# Editing a minibinder against a Gemmataceae response regulator

The target is a response regulator from Gemmataceae, or possibly one domain of it.

Target sequence: MARVLLIDDDPQIRTVCRLLLQCAGFTVTEASNGEEGLRVFGDQPAEVVLCDVFMPGQDGLELIRQLHRQFPEVRIIAMSGGAFAGSMDLLPVARRLGAAAILHKPFQVSEVLETIRRVLDTSTASR

Starting binder sequence: PSLFEENKSEMLKIAKDFMKGLSDGEKKERKKTIKEKLKELAEEFGEEDFSDEDLEKDMKELN

This is the structural model for those sequences.
């Protein structure tokens, strides 16, 4: 079963997402910021990183760029929050920096699971 | 519906879908995990009224 790293500064979003992913059979690690995320990833590498691009005091787009450059096999799902997502869409930038998929907050949890399954399904790349 | 109820409903839906492909033994183990996660969800939202009876009622929907 795949491992997912959640990087988001909102503890309730992390807890809810973790619980739902665990119900679906994923192993989940968490971080509240990019520095912690890189440390946690180094200790327990993940197949998927779910990363918030709008973390206060942090550049989530730079984190995506660093993860993609350092770990090109990792699938990165970029998340973008409400008010900023409505006035500035950073998800196309996240895609150009190496994100395999994007999610808008607020998201449906089923959407998160379907996105994770899609980015992990590398076997369909040969079709 | 409260945020707790909305998230609880989604967790149960996800769990039911995931369990469709499991053997009877795997379902039993998974139900135990789901029960633990529902309790944790209730704690996250401060749901003091979410009793063991409410939990068992929800768990029956996974059968």
């Amino acid at each position: 079963m795949a491992r997912v790293l959640l990087i988001d500064d909102d503890p309730q979003i992390r807890t809810v997402c973790r619980l739902l992913l665990q119900c679906a059979g994923f192993t989940v690690t968490e971080a509240s910021n990019g520095e912690e995320g890189l440390r946690v990833f180094g200790d327990q590498p993940a197949e998927v990183v779910l990363c918030d691009v709008f973390m206060p005091g942090q550049d989530g787009l730079e984190l995506i760029r660093q993860l993609h450059r350092q770990f090109p096999e990792v699938r990165i799902i970029a998340m973008s929050g409400g008010a900023f997502a409505g006035s500035m869409d950073l998800l196309p930038v996240a895609r150009r920096l190496g994100a395999a998929a994007i999610l808008h907050k607020p998201f449906q949890v089923s959407e998160v699971l379907e996105t994770i399954r899609r980015v992990l399904d590398t076997s369909t790349a040969s079709r | 519906p409260s945020l707790f109820e909305e998230n609880k409903s989604e967790m149960l839906k996800i769990a039911k879908d995931f369990m469709k492909g499991l053997s009877d033994g795997e379902k039993k183990e998974r139900k135990k995990t789901i029960k633990e996660k529902l309790k944790e969800l209730a704690e996250e939202f401060g749901e003091e009224d979410f009793s063991d009876e409410d939990l068992e009622k929800d768990m029956k929907e996974l059968n």

All structures and binding outcomes here are computed predictions, not measurements.

## 1. Mutant I34L

With I34L, the binder is predicted to outperform the starting design. Ile34, in the binder's second helix, has no stable contact with the target, whereas leucine just reaches target Cys23. Elsewhere, binder Ile14 loses contact with target Leu20, and binder Lys37 loses both its hydrogen bond to target Gln22 and its proximity to the like-charged target Arg18. Better fit or reduced repulsion could account for the gain. I34L is carried forward.

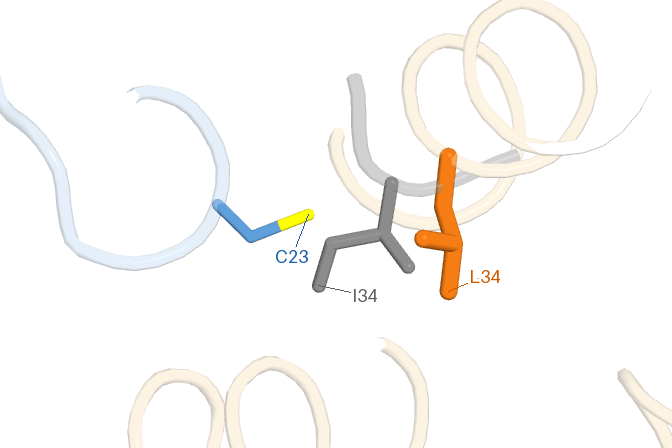
I34L beside target Cys23, with the old side chain in gray, the new one in orange and the target residue in blue. Here and below, any dashes link polar atoms that lie close in one sampled model; the text follows the consensus of the predictions, so the two can differ.

## 2. Mutant I14W

For I14W, the predicted verdict is a large loss. Ile14, in the binder's first helix, lies against target Cys23, Ala24 and Leu113. With tryptophan there, the model finds no reliable binding arrangement, which suggests that the double ring is too bulky for this nonpolar patch. Ile14 stays.

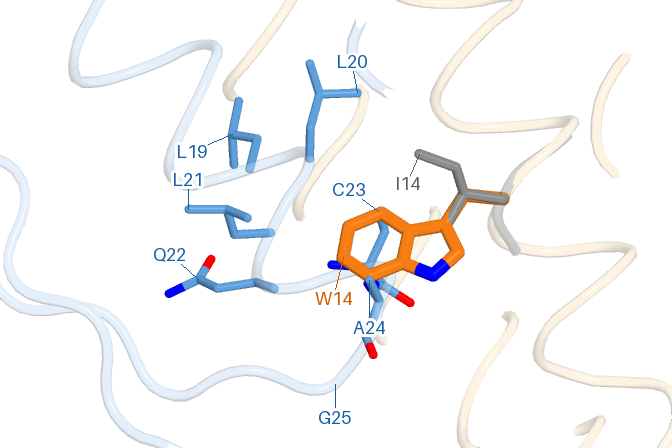
I14W superimposed on the earlier design's pose, with target residues Leu19 through Gly25.

## 3. Mutant F18I+E40K

Compared with the best design so far, the computed outcome for F18I+E40K is a loss. In the first helix, Phe18 grazes target Cys23 and Ala24, while isoleucine reaches only Ala24. In the second, lysine keeps Glu40's contact with target Leu19 but loses its salt bridge to target Arg18. Either the smaller side chain or the reversed charge could be responsible, and neither edit is kept.

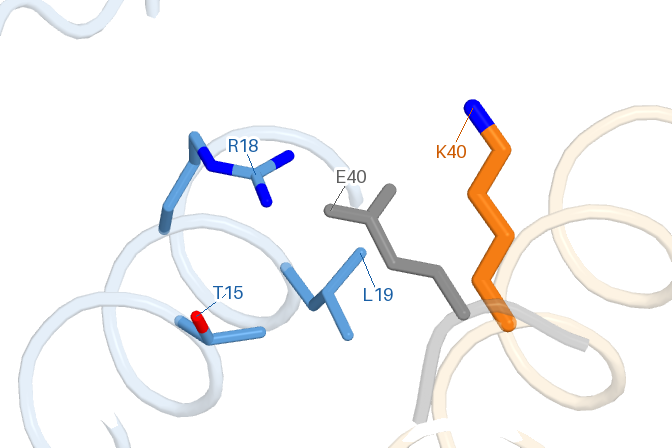
E40K with target Thr15, Arg18 and Leu19.

## 4. Mutant E40L

For E40L, the model expects binding to fall. Leucine still rests on target Leu19 but cannot pair with target Arg18, and a renewed contact between binder Ile14 and target Leu20 does not compensate. The edit alters both charge and shape, so the loss cannot be assigned to the salt bridge alone. Glu40 stays.

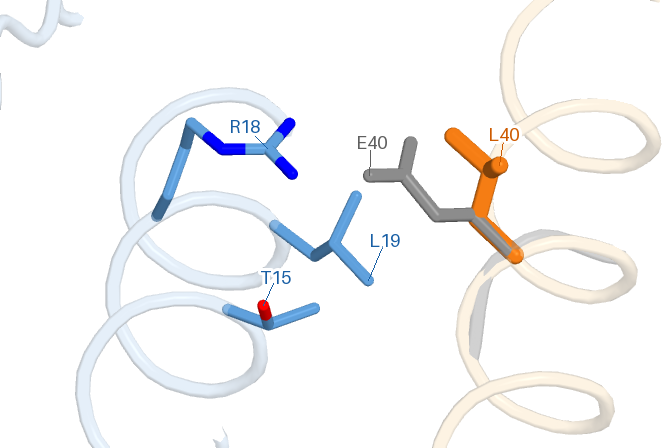
E40L beside target Thr15, Arg18 and Leu19.

## 5. Mutant F45A

In the F45A mutant, predicted binding deteriorates sharply. The ring of Phe45, in the binder's second helix, covers target Gln12 and Val16. With alanine, the binder can no longer be placed with confidence, probably because a methyl group supplies so little packing surface. The edit is discarded.

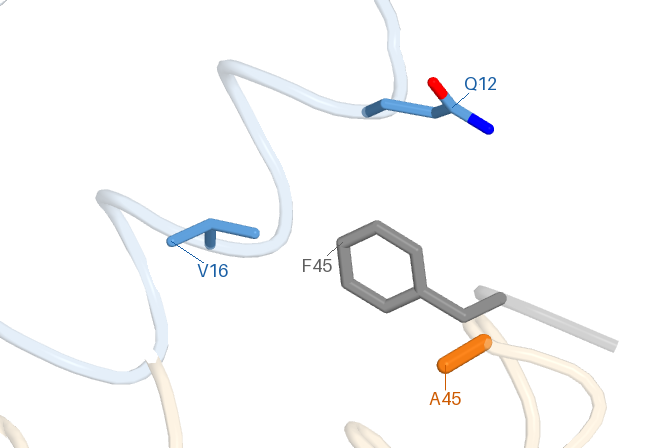
F45A with target Gln12 and Val16.

## 6. Mutant F45Q

Under F45Q, modelled affinity goes down. Glutamine loses the contact with target Gln12 and only brushes Val16, although binder Lys37 recovers its hydrogen bond to target Gln22. A flexible, polar side chain reaches farther than alanine but appears to be a poor substitute for a broad nonpolar ring. Phe45 stays.

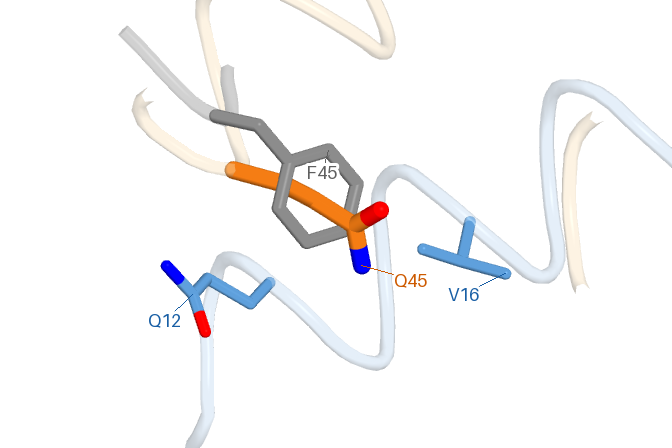
F45Q beside target Gln12 and Val16.

## 7. Mutant L41I

With L41I, the binder is predicted to underperform the best design so far by a wide margin. Leu41, in the second helix, sits against target Leu19, and the mutant yields no dependable complex. Isoleucine has the same atoms but branches at the beta carbon, next to the backbone, which may disturb the fit or the helix. Leu41 is retained.

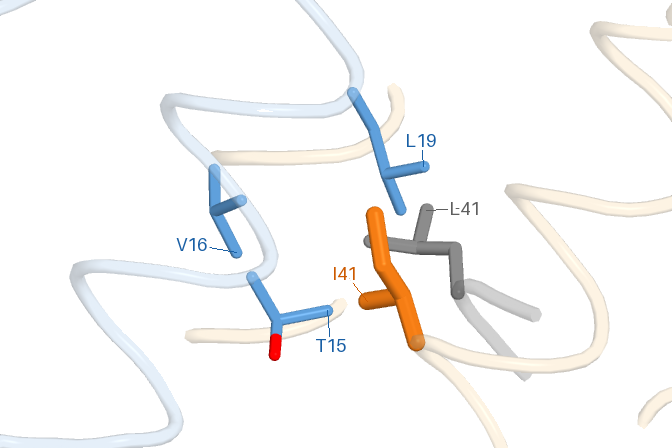
L41I with target Thr15, Val16 and Leu19.

## 8. Mutant E40V

For E40V, the computed verdict is neutral. Valine keeps the contact with target Leu19 and gives up the salt bridge to target Arg18, so that charge pair appears dispensable. Leucine makes the same exchange and fares worse, a difference the contacts do not explain. With no clear gain, the binder keeps Glu40.

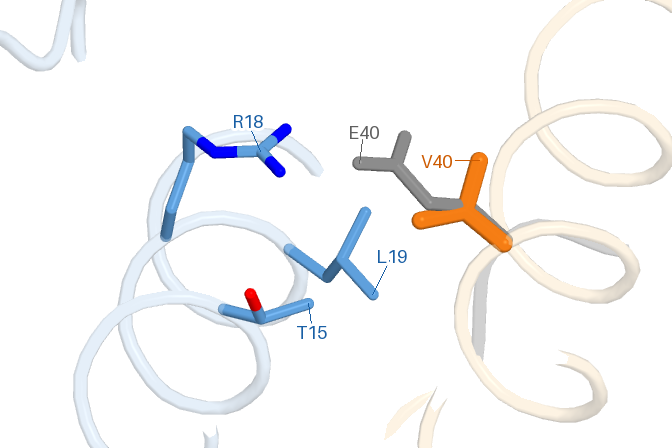
E40V with target Thr15, Arg18 and Leu19.

## 9. Mutant N7I

Against the best design so far, the predicted outcome for N7I is essentially a tie. Asn7, in the first helix, lightly touches target Val16 and Leu20. Isoleucine packs more firmly on Val16, as suits a nonpolar side chain, but no longer reaches Leu20. The two changes may cancel, and Asn7 stays.

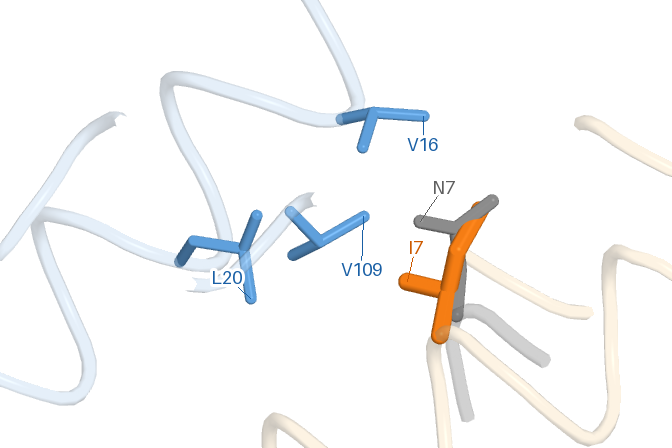
N7I with target Val16, Leu20 and Val109.

## 10. Mutant L41N

For L41N, the model expects binding to fall steeply. Leu41 makes a nonpolar contact with target Leu19, whereas the asparagine mutant has no convincing bound structure. Burying an amide without hydrogen-bond partners is costly, which may be the difficulty here. The edit is dropped.

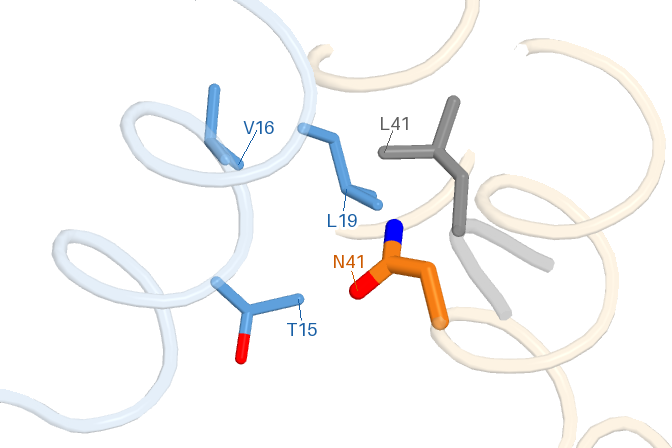
L41N beside target Thr15, Val16 and Leu19.

## 11. Mutant E44F

In the E44F mutant, binding is predicted to deteriorate. Both side chains lie against target Gln12 and Thr15 from the second helix, but these polar neighbors may suit glutamate better. Binder Lys37 also gains a hydrogen bond to target Gln22 and contact with Cys23, while approaching the like-charged Arg18, and binder Ile14 loses its contact with target Cys23. The cost may therefore be partly indirect. Glu44 stays.

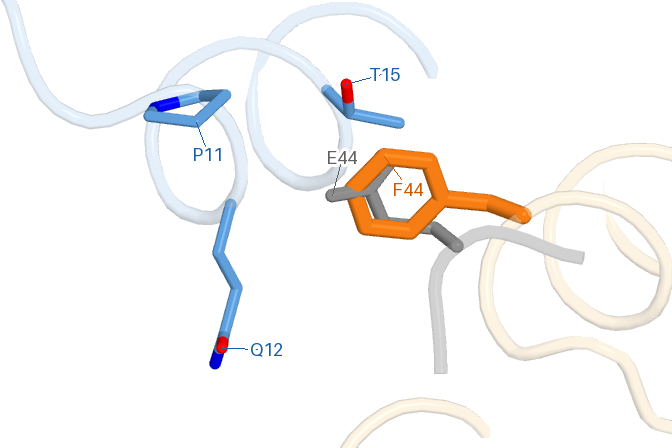
E44F with target Pro11, Gln12 and Thr15.

## 12. Mutant R30Q

Under R30Q, predicted affinity goes up. In the best design so far, Arg30 of the second helix only skims target Gln22 and Cys23, and glutamine makes no persistent contact at all. The contacts thus do not explain the gain, though removing a long, charged side chain with little to hold it may help. R30Q is carried forward alongside I34L.

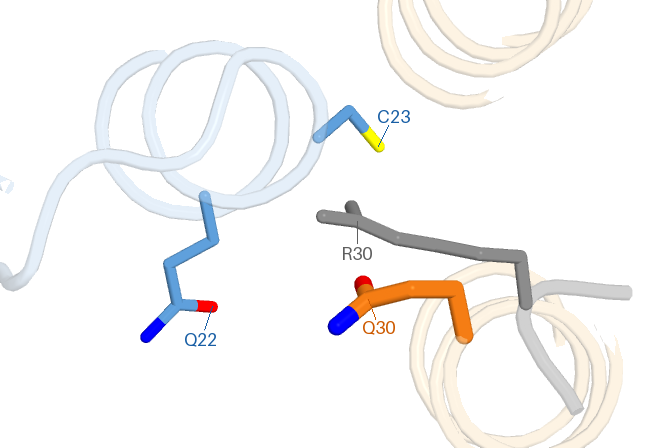
R30Q with target Gln22 and Cys23.

## 13. Mutant M11N+K37R

With M11N+K37R, the binder is predicted to perform far below the best design so far. Met11, in the first helix, fits against target Leu19, Leu20 and Cys23, and Lys37, in the second, lies along target Leu19 and Gln22. The mutant has no reliable placement. Asparagine may be too short and polar for the first site, or arginine's broad charged tip may not suit the second, but the effects cannot be separated. Both edits are discarded.

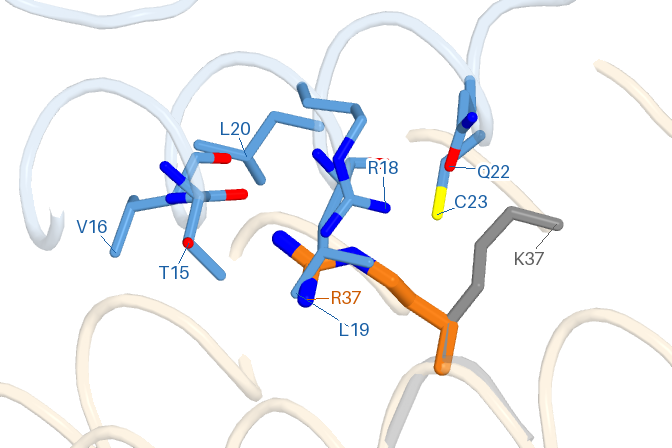
K37R superimposed on the earlier design's pose, with target residues including Arg18, Leu19, Gln22 and Cys23.

## 14. Mutant M11W

For M11W, the modelled verdict is a large loss. Methionine's packing on target Leu19, Leu20 and Cys23 gives way to an uncertain complex. Tryptophan is also hydrophobic, but its rigid rings probably cannot occupy the space taken by a slender, flexible chain. Met11 stays.

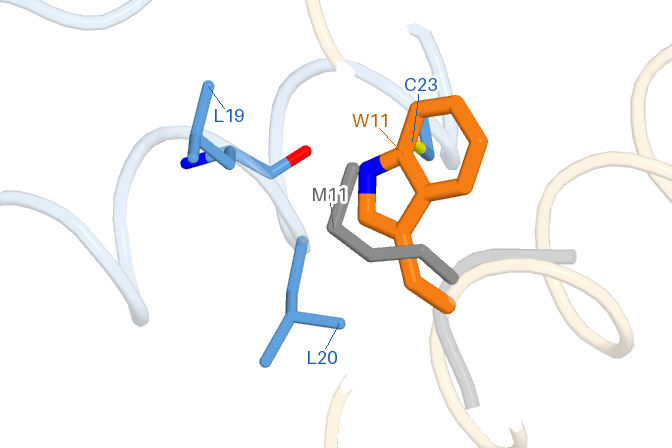
M11W superimposed on the earlier design's pose, with target Leu19, Leu20 and Cys23.

## 15. Mutant E10G+F18W

Relative to the best design so far, the computed outcome for E10G+F18W is a large loss. Before these first-helix edits, Glu10 grazes target Leu20 and Phe18 rests on target Ala24 and Gly25. Afterward, no trustworthy binding arrangement emerges. Glycine may loosen the helix and tryptophan may crowd the target, but neither effect is isolated. Neither edit is kept.

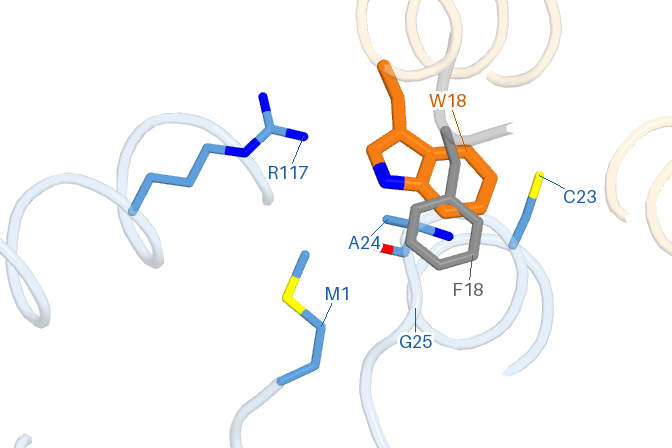
F18W with target Met1, Cys23, Ala24, Gly25 and Arg117.

## 16. Mutant L34V+K37L

For L34V+K37L, the model expects binding to rise. Val34 touches target Cys23 lightly, as Leu34 does. Leu37 keeps lysine's contacts with target Leu19 and Gln22 and adds Cys23, while binder Gln30 now forms hydrogen bonds to the backbone of target Gln22 and Cys23.

Leucine plausibly suits this largely nonpolar patch better than a charged lysine, especially with target Arg18 nearby. The smaller valine might also let the helix settle differently, so the credit belongs to the pair. Both edits are carried forward with R30Q.

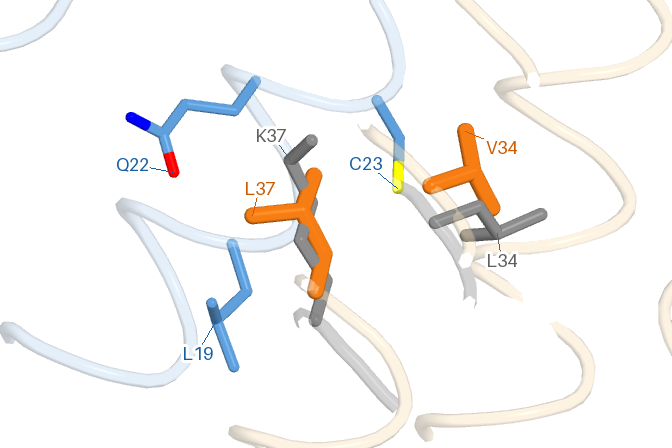
L34V+K37L with target Leu19, Gln22 and Cys23.

## 17. Mutant L41T

In the L41T mutant, predicted binding weakens. Threonine still meets target Leu19, but binder Glu44 loses its packing on target Gln12. Since isoleucine, asparagine and threonine all fall short, position 41 seems to need leucine's shape as well as its nonpolar character. Leu41 stays.

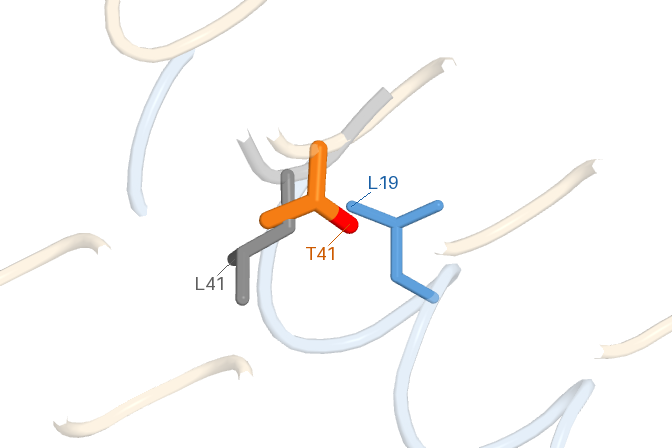
L41T beside target Leu19.

## 18. Mutant M11I

Under M11I, computed affinity drops sharply. Met11 spans target Leu19, Leu20 and Cys23, whereas the isoleucine mutant cannot be positioned reliably. The two side chains are similar in volume, so the result points to a need for methionine's reach and flexibility. The edit is dropped.

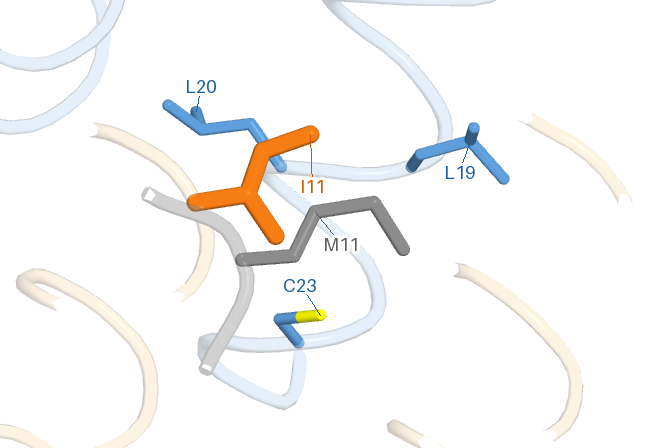
M11I with target Leu19, Leu20 and Cys23.

## 19. Mutant L37M

With L37M, the binder is predicted to fall far short of the best design so far. Methionine meets the same target residues as leucine, namely Leu19, Gln22 and Cys23, so the contacts leave the loss unexplained. Leucine may simply fit more snugly, with less flexibility to give up on binding. Leu37 is retained.

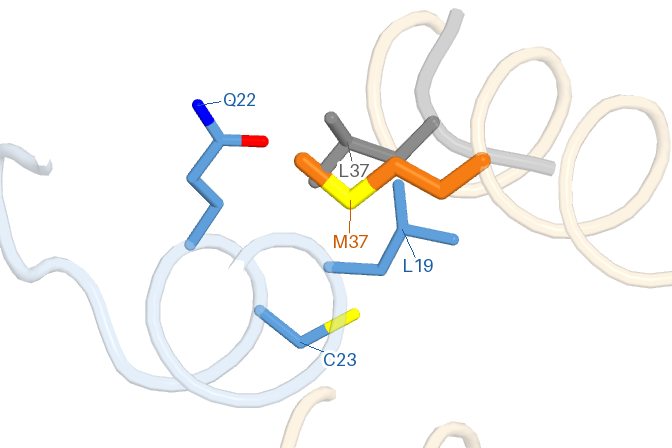
L37M with target Leu19, Gln22 and Cys23.

## The resulting design

The best design overall is mutant 16, which differs from the start by R30Q+I34V+K37L, position 34 having passed through leucine. Its predicted binding is far better than that of the starting design, and its interface is modelled with confidence.

Final binder sequence: PSLFEENKSEMLKIAKDFMKGLSDGEKKEQKKTVKELLKELAEEFGEEDFSDEDLEKDMKELN

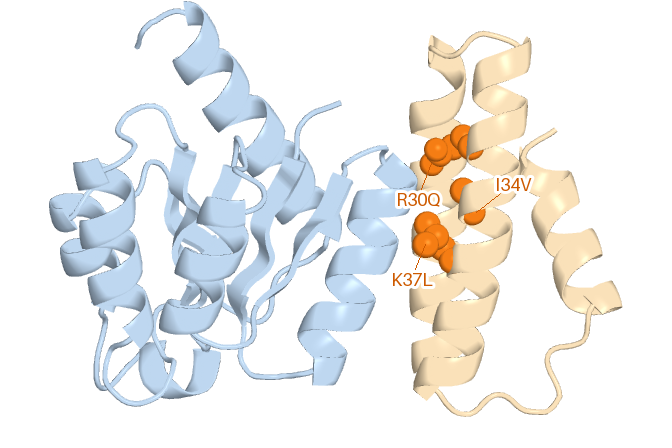
The whole final complex, with the target in pale blue, the binder in pale orange and the side chains that differ from the start as orange spheres.

## What this target wants from a binder

The predictions favor closely fitted nonpolar side chains around target Val16, Leu19, Leu20, Cys23 and Ala24. On the binder's first helix, they favor a flexible methionine at position 11 and a compact isoleucine at 14, which also reaches target Val109 and Leu113. Binder Phe18 covers target Met1, Ala24 and Gly25, and binder Glu10 lies against target Leu20, though neither is edited alone. On the second helix, the preference is for leucines at 37 and 41, both against target Leu19, and a phenylalanine ring at 45 over target Gln12 and Val16.

Around this core, the favored design uses polar groups. Binder Gln30 hydrogen-bonds to the target backbone at Gln22 and Cys23 once Val34 and Leu37 are present, and binder Glu44 hydrogen-bonds to target Gln12. Binder Glu40 pairs with target Arg18, although valine does about as well there and leucine does worse.

The predictions argue against tryptophan at binder positions 11 and 14, beta-branched residues at 11 and 41, small or polar replacements at 41 and 45, and phenylalanine at 44. Hydrophobicity alone appears insufficient, since even the conservative edits L41I, M11I and L37M bring large predicted losses. At the center of this interface, the predictions favor a particular side-chain shape as well as a nonpolar surface.